# Substitutions in a nanobody designed against a DUF1488 protein

The starting design was a 122-residue nanobody (VHH) modelled against the helices and adjoining loops of a DUF1488 domain-containing protein from Oxalobacteraceae. All structures and binding outcomes described here were computational predictions, and none was measured.

Target sequence: MNQQISPTLTDSGVLFTVTVDSLRHQCLIQKDALMQLTGSQPGNADLDEMTVFRSFEGKISGVARRLVAAGVQGGPLVLTRNTFAAPPVAS

Starting design: QVQLVESGGGSAQPGGSLRLSCAVSGSTSDVDVVGWFRQAPGKQRELVARIFTPLNKTNYADSVKGRFTISRDNGWNTVYLQSNSLKPEDSAVYYCNVRQLDELVPRIYDYWGQGTQVTVSS

A model of the two together, with the target as the first chain:
Amino acid sequence: MNQQISPTLTDSGVLFTVTVDSLRHQCLIQKDALMQLTGSQPGNADLDEMTVFRSFEGKISGVARRLVAAGVQGGPLVLTRNTFAAPPVAS
Amino acid sequence: QVQLVESGGGSAQPGGSLRLSCAVSGSTSDVDVVGWFRQAPGKQRELVARIFTPLNKTNYADSVKGRFTISRDNGWNTVYLQSNSLKPEDSAVYYCNVRQLDELVPRIYDYWGQGTQVTVSS
């Protein structure tokens, strides 16, 4: 099956895929996580969510691939605002 | 990690122009959003202009559209704000801002410069 799944805007955020060890993994980045990446104020409609996704796509996909490699599972794997607000590393 | 130094502020007459510069140094390879904000006395800091660097997409506050232009120098890590048709209402301290997603942590980082004063006489 040669089904190519392009990133798709949904009510919950942007659906996308990553490949790890030749396996495809469905991912979703939530809308509030996308807004957090830009520093946009709530209610600012100057940028659409797909444009934000495209601007950060390489890094978002990198984060998703690393989670998959670390054994995190999901159907889809969901990236939330907490994904990008990791706590400080304990010393 | 990222250091920002603004310059190019000063005084202007109404209708005049100033070119603000922001030198970006340090760990700059993964800068994702670069922009200018401003704050007048007694007001909240507000967005002026920004660039989303991977796609080179710009975004402007309505109050400056058509008058201000944000740009960056290829390979020199300098961000500019060309401020034309200046009005007394543009008087403020202008701050450069860099936003970076560090995908390895992961974490979002904001960096701010010290600010540069723009004063447009009334």

Numbering is sequential along each chain and follows no antibody scheme. In CDR1, D30 and D32 engaged target K59, while D32 and V33 lay against target F56. CDR2 met target T38, S40, L47, R54 and S55. In CDR3, R99 hydrogen-bonded to the backbone of target Q36, and L101 sat among target L37, F56, K59 and F84. The rest of that loop extended across target V63, R66 and the C-terminal segment.

## V to I at position 33

Substituting V to I at position 33 gave a better predicted binder. In CDR1, valine had contacted only target F56, whereas isoleucine also reached target T38. Binder R99 gained contact with target L37, including a hydrogen bond to its backbone. The extra methyl group probably filled a small gap, and this mutant became the running best.

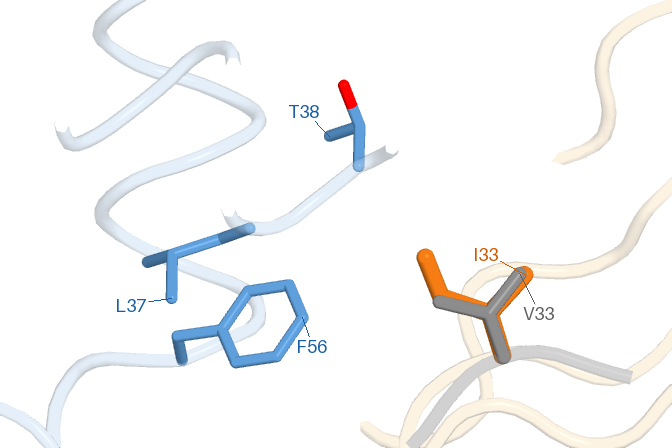
V to I at position 33 beside target L37, T38 and F56, with the old side chain gray, the new one orange and target residues blue. These views use one predicted model apiece and draw its polar contacts as dashes; the discussion ignores those that don't recur across predictions.

## L to F at position 104 and P to A at position 106

Together, L to F at position 104 and P to A at position 106 were computed to be strongly favorable. These CDR3 positions kept their respective contacts with target R66 and V63, and A106 added a backbone-to-backbone hydrogen bond with target A85, although binder R99 lost its packing against target L37. Alanine has the amide hydrogen that proline lacks, which may have allowed this pairing, but neither substitution was tested alone. Both were carried forward.

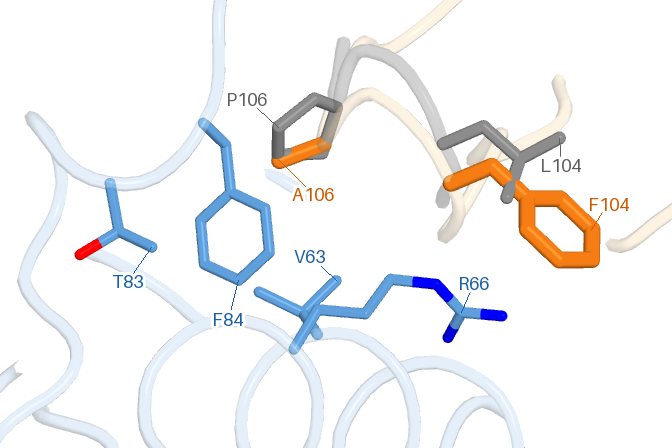
L to F at position 104 and P to A at position 106, with target V63, R66, T83 and F84.

## I to S at position 108 and Y to S at position 111

The mutant combining I to S at position 108 and Y to S at position 111 was a far poorer predicted binder than the running best. In CDR3, I108 had rested against target Q36, L37 and P87 and paired with the backbone of target A85. Serine only grazed Q36 and L37, and binder A106 also lost its bond to A85. Position 111 made no consistent contact in either form, so the loss of hydrophobic bulk at 108 seemed the likelier cause.

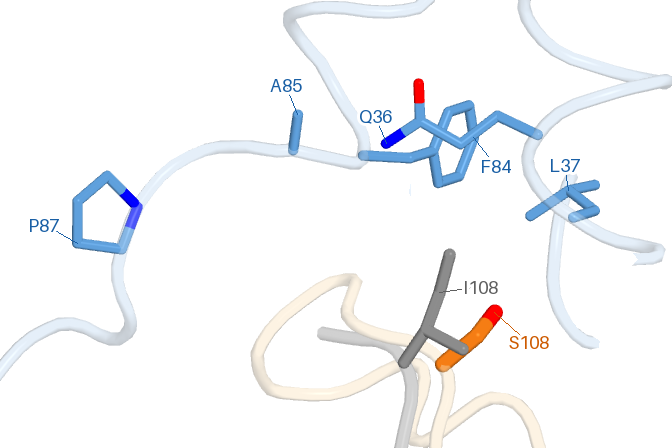
I to S at position 108, with target Q36, L37, F84, A85 and P87.

## D to W at position 30 and R to Q at position 99

Pairing D to W at position 30 with R to Q at position 99 was computed to be highly unfavorable. D30 had formed a salt bridge with target K59, and R99 had hydrogen-bonded to the backbone of target Q36 and L37. The mutant could not be placed reliably on the target, leaving its contacts unknown. A shorter, uncharged glutamine may have been unable to replace the arginine, though the tryptophan could also have contributed.

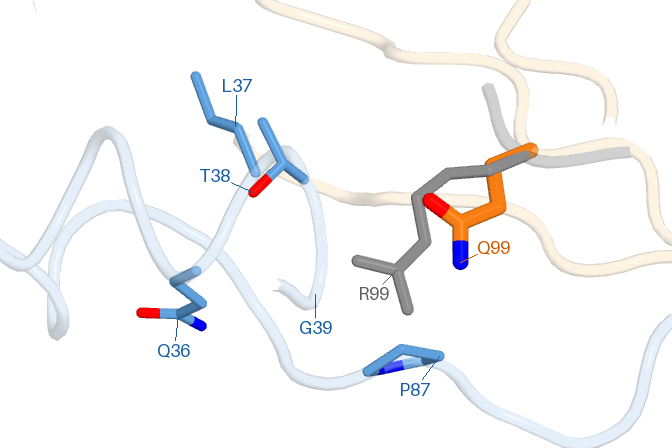
R to Q at position 99, overlaid on the earlier design's pose, with target Q36, L37 and T38.

## E to K at position 103

With E to K at position 103, the nanobody was a poorer predicted binder. Either side chain at this CDR3 position lay against target K59, but binder I108 lost contact with target P87 in the mutant. Lysine brought a positive charge near target K59 and R66, making repulsion a plausible explanation.

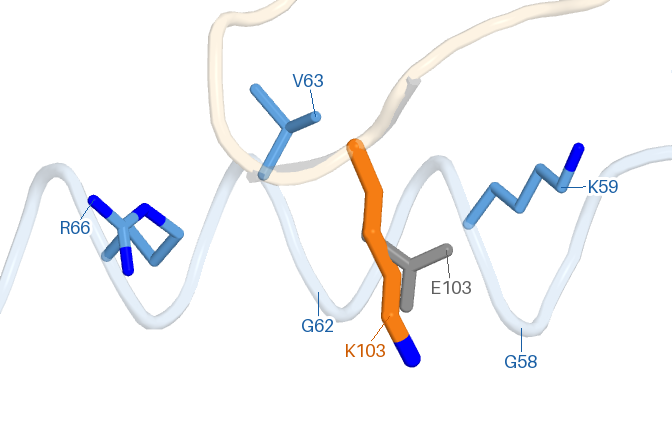
E to K at position 103, with target K59, G62, V63 and R66.

## D to S at position 30

The substitution D to S at position 30 left predicted binding essentially unchanged. Serine gave up the salt bridge to target K59 but preserved the backbone hydrogen bond to it, suggesting that the charge at this CDR1 position mattered little. The running best retained aspartate.

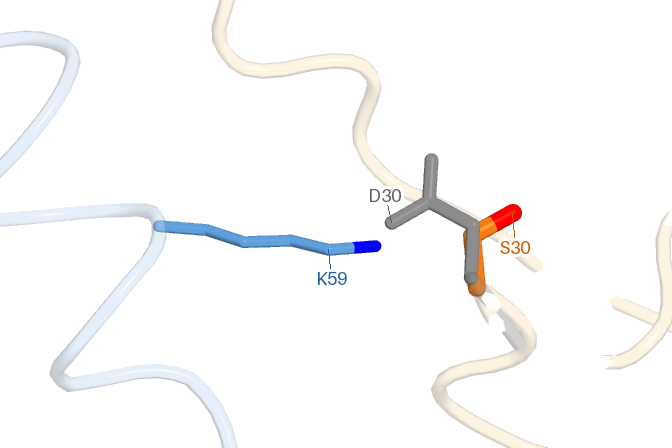
D to S at position 30, with target K59.

## P to A at position 54 and E to D at position 103

Introducing P to A at position 54 and E to D at position 103 produced a better predicted binder. In CDR2, alanine settled against target S55, which proline had only brushed. D103 stayed beside target K59 and formed a salt bridge with target R66, which E103 had made in the starting design but had since lost. The shorter acid may have suited the altered loop, although the separate contributions were not resolved. This mutant became the running best.

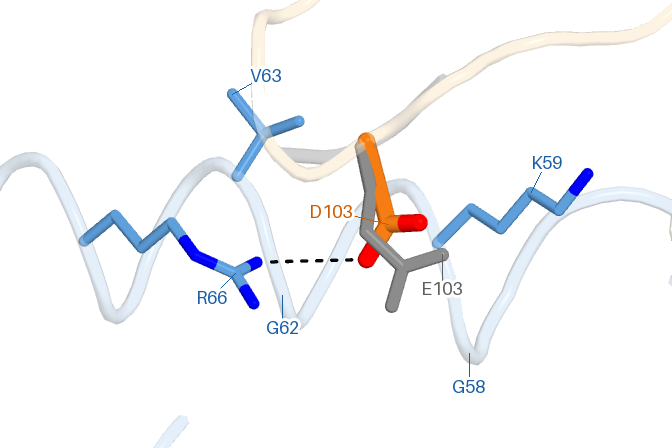
E to D at position 103, with target K59, G62, V63 and R66.

## D to E at position 30 and R to W at position 107

The combination of D to E at position 30 and R to W at position 107 was computed to be unfavorable. E30 gained a salt bridge with target K59. In CDR3, R107 had contacted target A85, but tryptophan lay against target P87 instead, and binder I108 and D110 both lost contact with that proline. The large ring may have displaced its neighbors at a cost that the salt bridge did not offset.

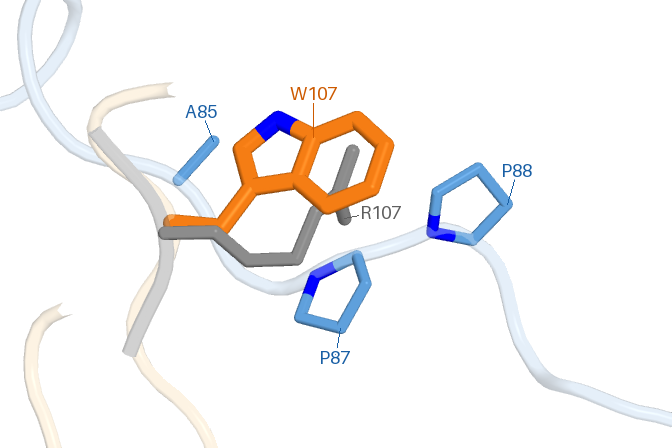
R to W at position 107, with target A85, P87 and P88.

## D to E at position 103 and A to R at position 106

Changing D to E at position 103 and A to R at position 106 yielded a much poorer predicted binder. Position 103 lost its salt bridge to target R66, while position 106 left target V63 and A85 and merely skimmed A86. Binder V105 gained contact with target F84 as L101 lost it, and CDR1 made less contact with target K59. Because glutamate had been accommodated earlier, the more probable cause was a long, positive arginine in a confined site near target R66.

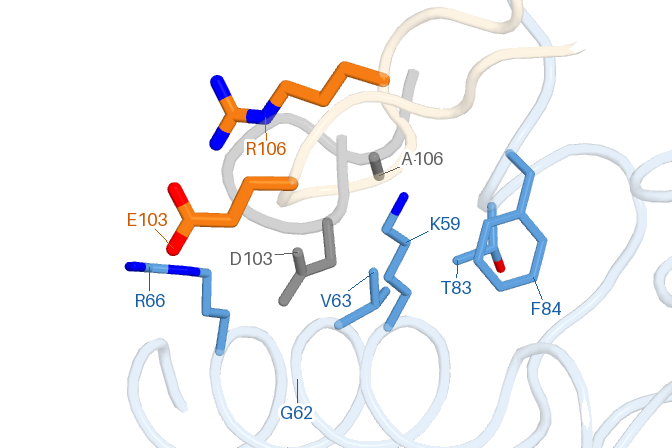
D to E at position 103 and A to R at position 106, with target K59, V63, R66 and F84.

## D to K at position 32 and N to A at position 59

D to K at position 32, made alongside N to A at position 59, was computed to be strongly unfavorable. Binder D32 had lain against target F56 and formed a salt bridge with target K59, whereas binder N59 in CDR2 had made only marginal contact with target D46 and L47. No dependable binding geometry emerged for the mutant. Charge reversal opposite the target lysine was a likely cause, though it was not isolated.

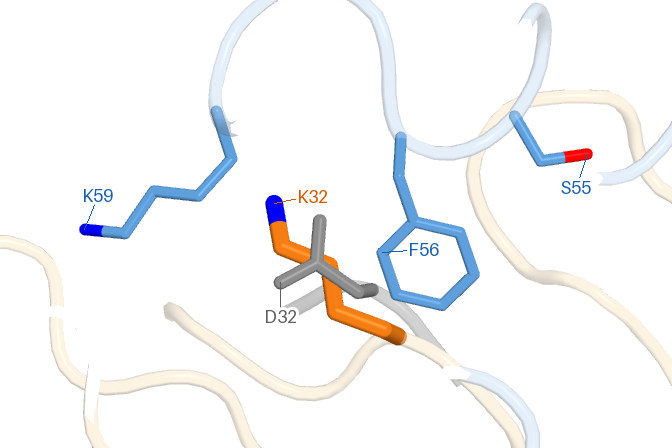
D to K at position 32, with target S55, F56 and K59.

## D to H at position 103 and R to T at position 107

A mutant carrying D to H at position 103 and R to T at position 107 was a poorer predicted binder. Histidine remained against target K59 but made no salt bridge with target R66. T107 kept contact with target A85, and it and binder Y109 replaced I108 and D110 against target P87. Either the missing negative charge or this rearrangement could have been responsible.

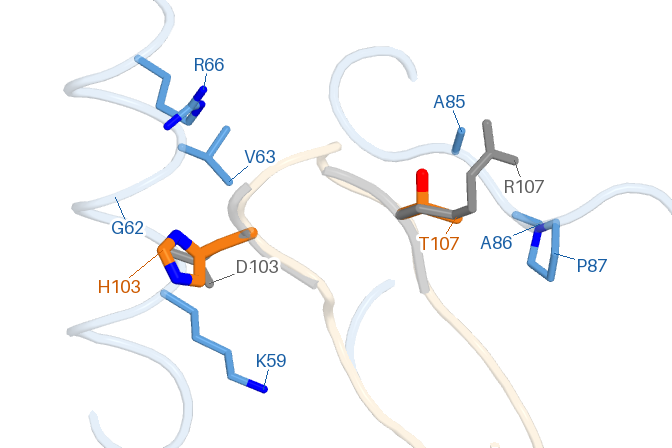
D to H at position 103 and R to T at position 107, with target K59, R66, A85 and P87.

## A to T at position 54

A to T at position 54 was computed to be roughly neutral. Threonine contacted target S55 as alanine had and added a hydrogen bond to its backbone. That bond may only have repaid the cost of removing water from the hydroxyl group. Alanine stayed in the running best.

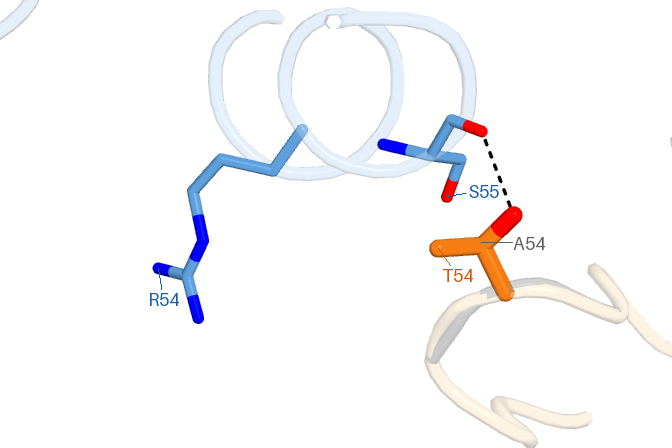
A to T at position 54, with target R54 and S55.

## D to W at position 32 and L to E at position 55

After substitution of D to W at position 32 and L to E at position 55, the nanobody was a far poorer predicted binder. Its placement was too uncertain for contacts to be assigned. Tryptophan removed the acid facing target K59, and glutamate replaced a CDR2 leucine that had rested against target R54 and S55. Any attraction to R54 was presumably outweighed by crowding or by the interactions given up.

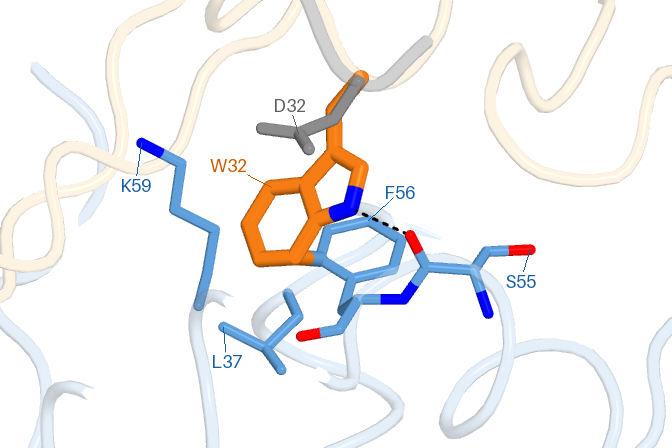
D to W at position 32, with target L37, S55, F56 and K59.

## F to L at position 52 and R to F at position 99

Taken together, F to L at position 52 and R to F at position 99 were computed to be very unfavorable. In CDR2, F52 had spanned target T38, L47, S55 and F56, of which leucine reached only L47. F99 lay against target L37, T38, G39 and F56 but could not reproduce the arginine's hydrogen bonds. Binder R50 switched from target T38 and S40 to N44, and binder F37 met target Q41 and P42. The nanobody appeared to have shifted, with new contacts that did not make up for the old.

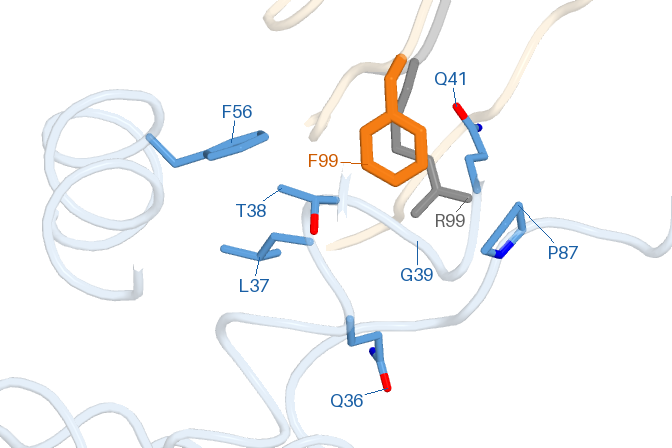
R to F at position 99, with target Q36, L37, T38, G39 and F56.

## D to Q at position 32 and Y to R at position 109

Combining D to Q at position 32 with Y to R at position 109 gave a poorer predicted binder. Glutamine stayed against target F56 and K59 without the salt bridge, and the backbone hydrogen bonds from binder D30 and L101 to K59 disappeared, although binder D103 gained a bridge to it. In CDR3, arginine lost the tyrosine's contact with target P88. D32 may have helped position the target lysine, but either substitution could have contributed.

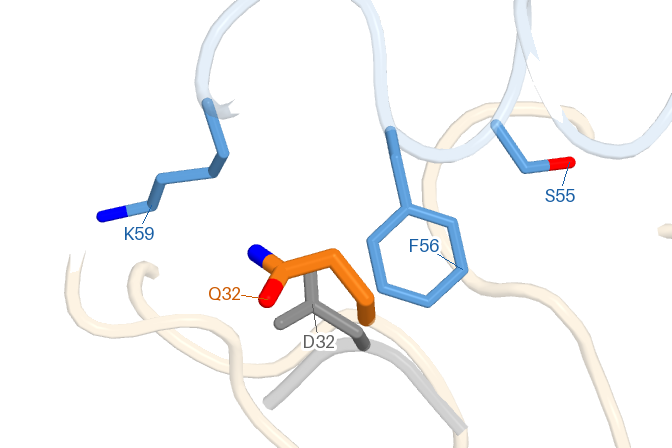
D to Q at position 32, with target S55, F56 and K59.

## A to N at position 106 and I to P at position 108

The substitutions A to N at position 106 and I to P at position 108 were computed to be highly unfavorable. N106 still touched target V63, but P108 kept only target F84, losing Q36, L37 and P87. Neither residue paired with the backbone of target A85 any longer, and binder F104 parted from target R66. Proline restricts the backbone and cannot donate a hydrogen bond, so it may have disrupted the pairing, possibly helped by the larger residue at 106.

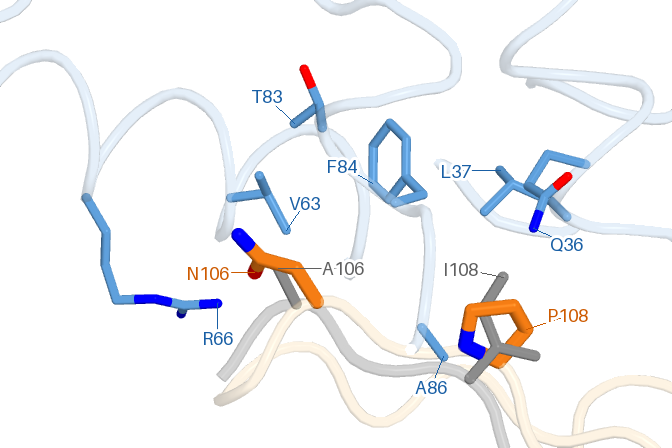
A to N at position 106 and I to P at position 108, with target Q36, L37, V63, R66 and F84.

## D to T at position 103

On its own, D to T at position 103 made the nanobody a much poorer predicted binder. Threonine contacted target K59 and V63 but could not form the salt bridge with target R66. Farther along CDR3, I108 lost its backbone bond to target A85, and both I108 and D110 left target P87. The aspartate therefore seemed to help hold the loop in place as well as complementing the target's charge.

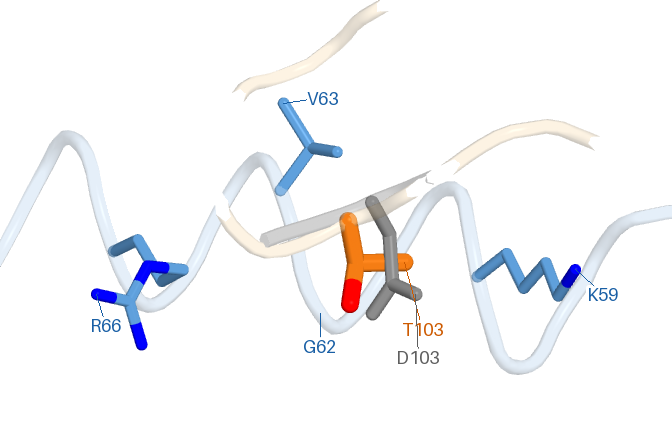
D to T at position 103, with target K59, G62, V63 and R66.

## The final design and what the predictions favored

The best design overall carried V to I at position 33, P to A at position 54, E to D at position 103, L to F at position 104 and P to A at position 106. It was a far better predicted binder than the starting design, and its interface was modelled with confidence.

Final design: QVQLVESGGGSAQPGGSLRLSCAVSGSTSDVDIVGWFRQAPGKQRELVARIFTALNKTNYADSVKGRFTISRDNGWNTVYLQSNSLKPEDSAVYYCNVRQLDDFVARIYDYWGQGTQVTVSS

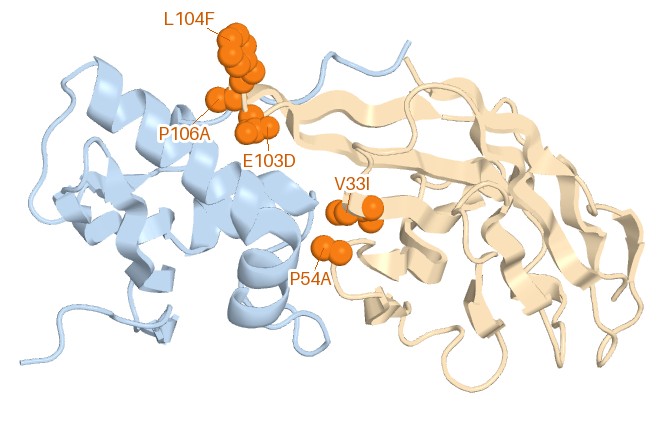
The whole final complex, with the target pale blue, the binder pale orange and side chains that differ from the starting design as orange spheres.

The predictions favored short acids facing the target's basic helix, with binder D32 opposite target K59 and binder D103 opposite target R66. They also favored hydrophobic side chains over target L37, T38, F56 and F84, supplied by binder I33, F52, L101 and I108, with R99 hydrogen-bonding to the adjacent target backbone. Within this latter group only position 33 was tested alone, and L101 was never varied.

In CDR3, the preferred arrangement had phenylalanine at 104 against target R66, a small alanine at 106, and the backbones of 106 and 108 free to pair with target A85. Binder positions 30 and 54 tolerated small polar residues, and an extra polar contact at either brought no clear predicted gain.

The clearest changes to avoid were lysine or threonine at 103. Paired substitutions also argued, less directly, against removing the acid at 32, replacing F52 or R99, enlarging 106, and placing tryptophan at 107 or serine or proline at 108. Overall, the predictions favored a binder that matched the target's positive charges and covered its hydrophobic patch while preserving the CDR3 backbone pairing.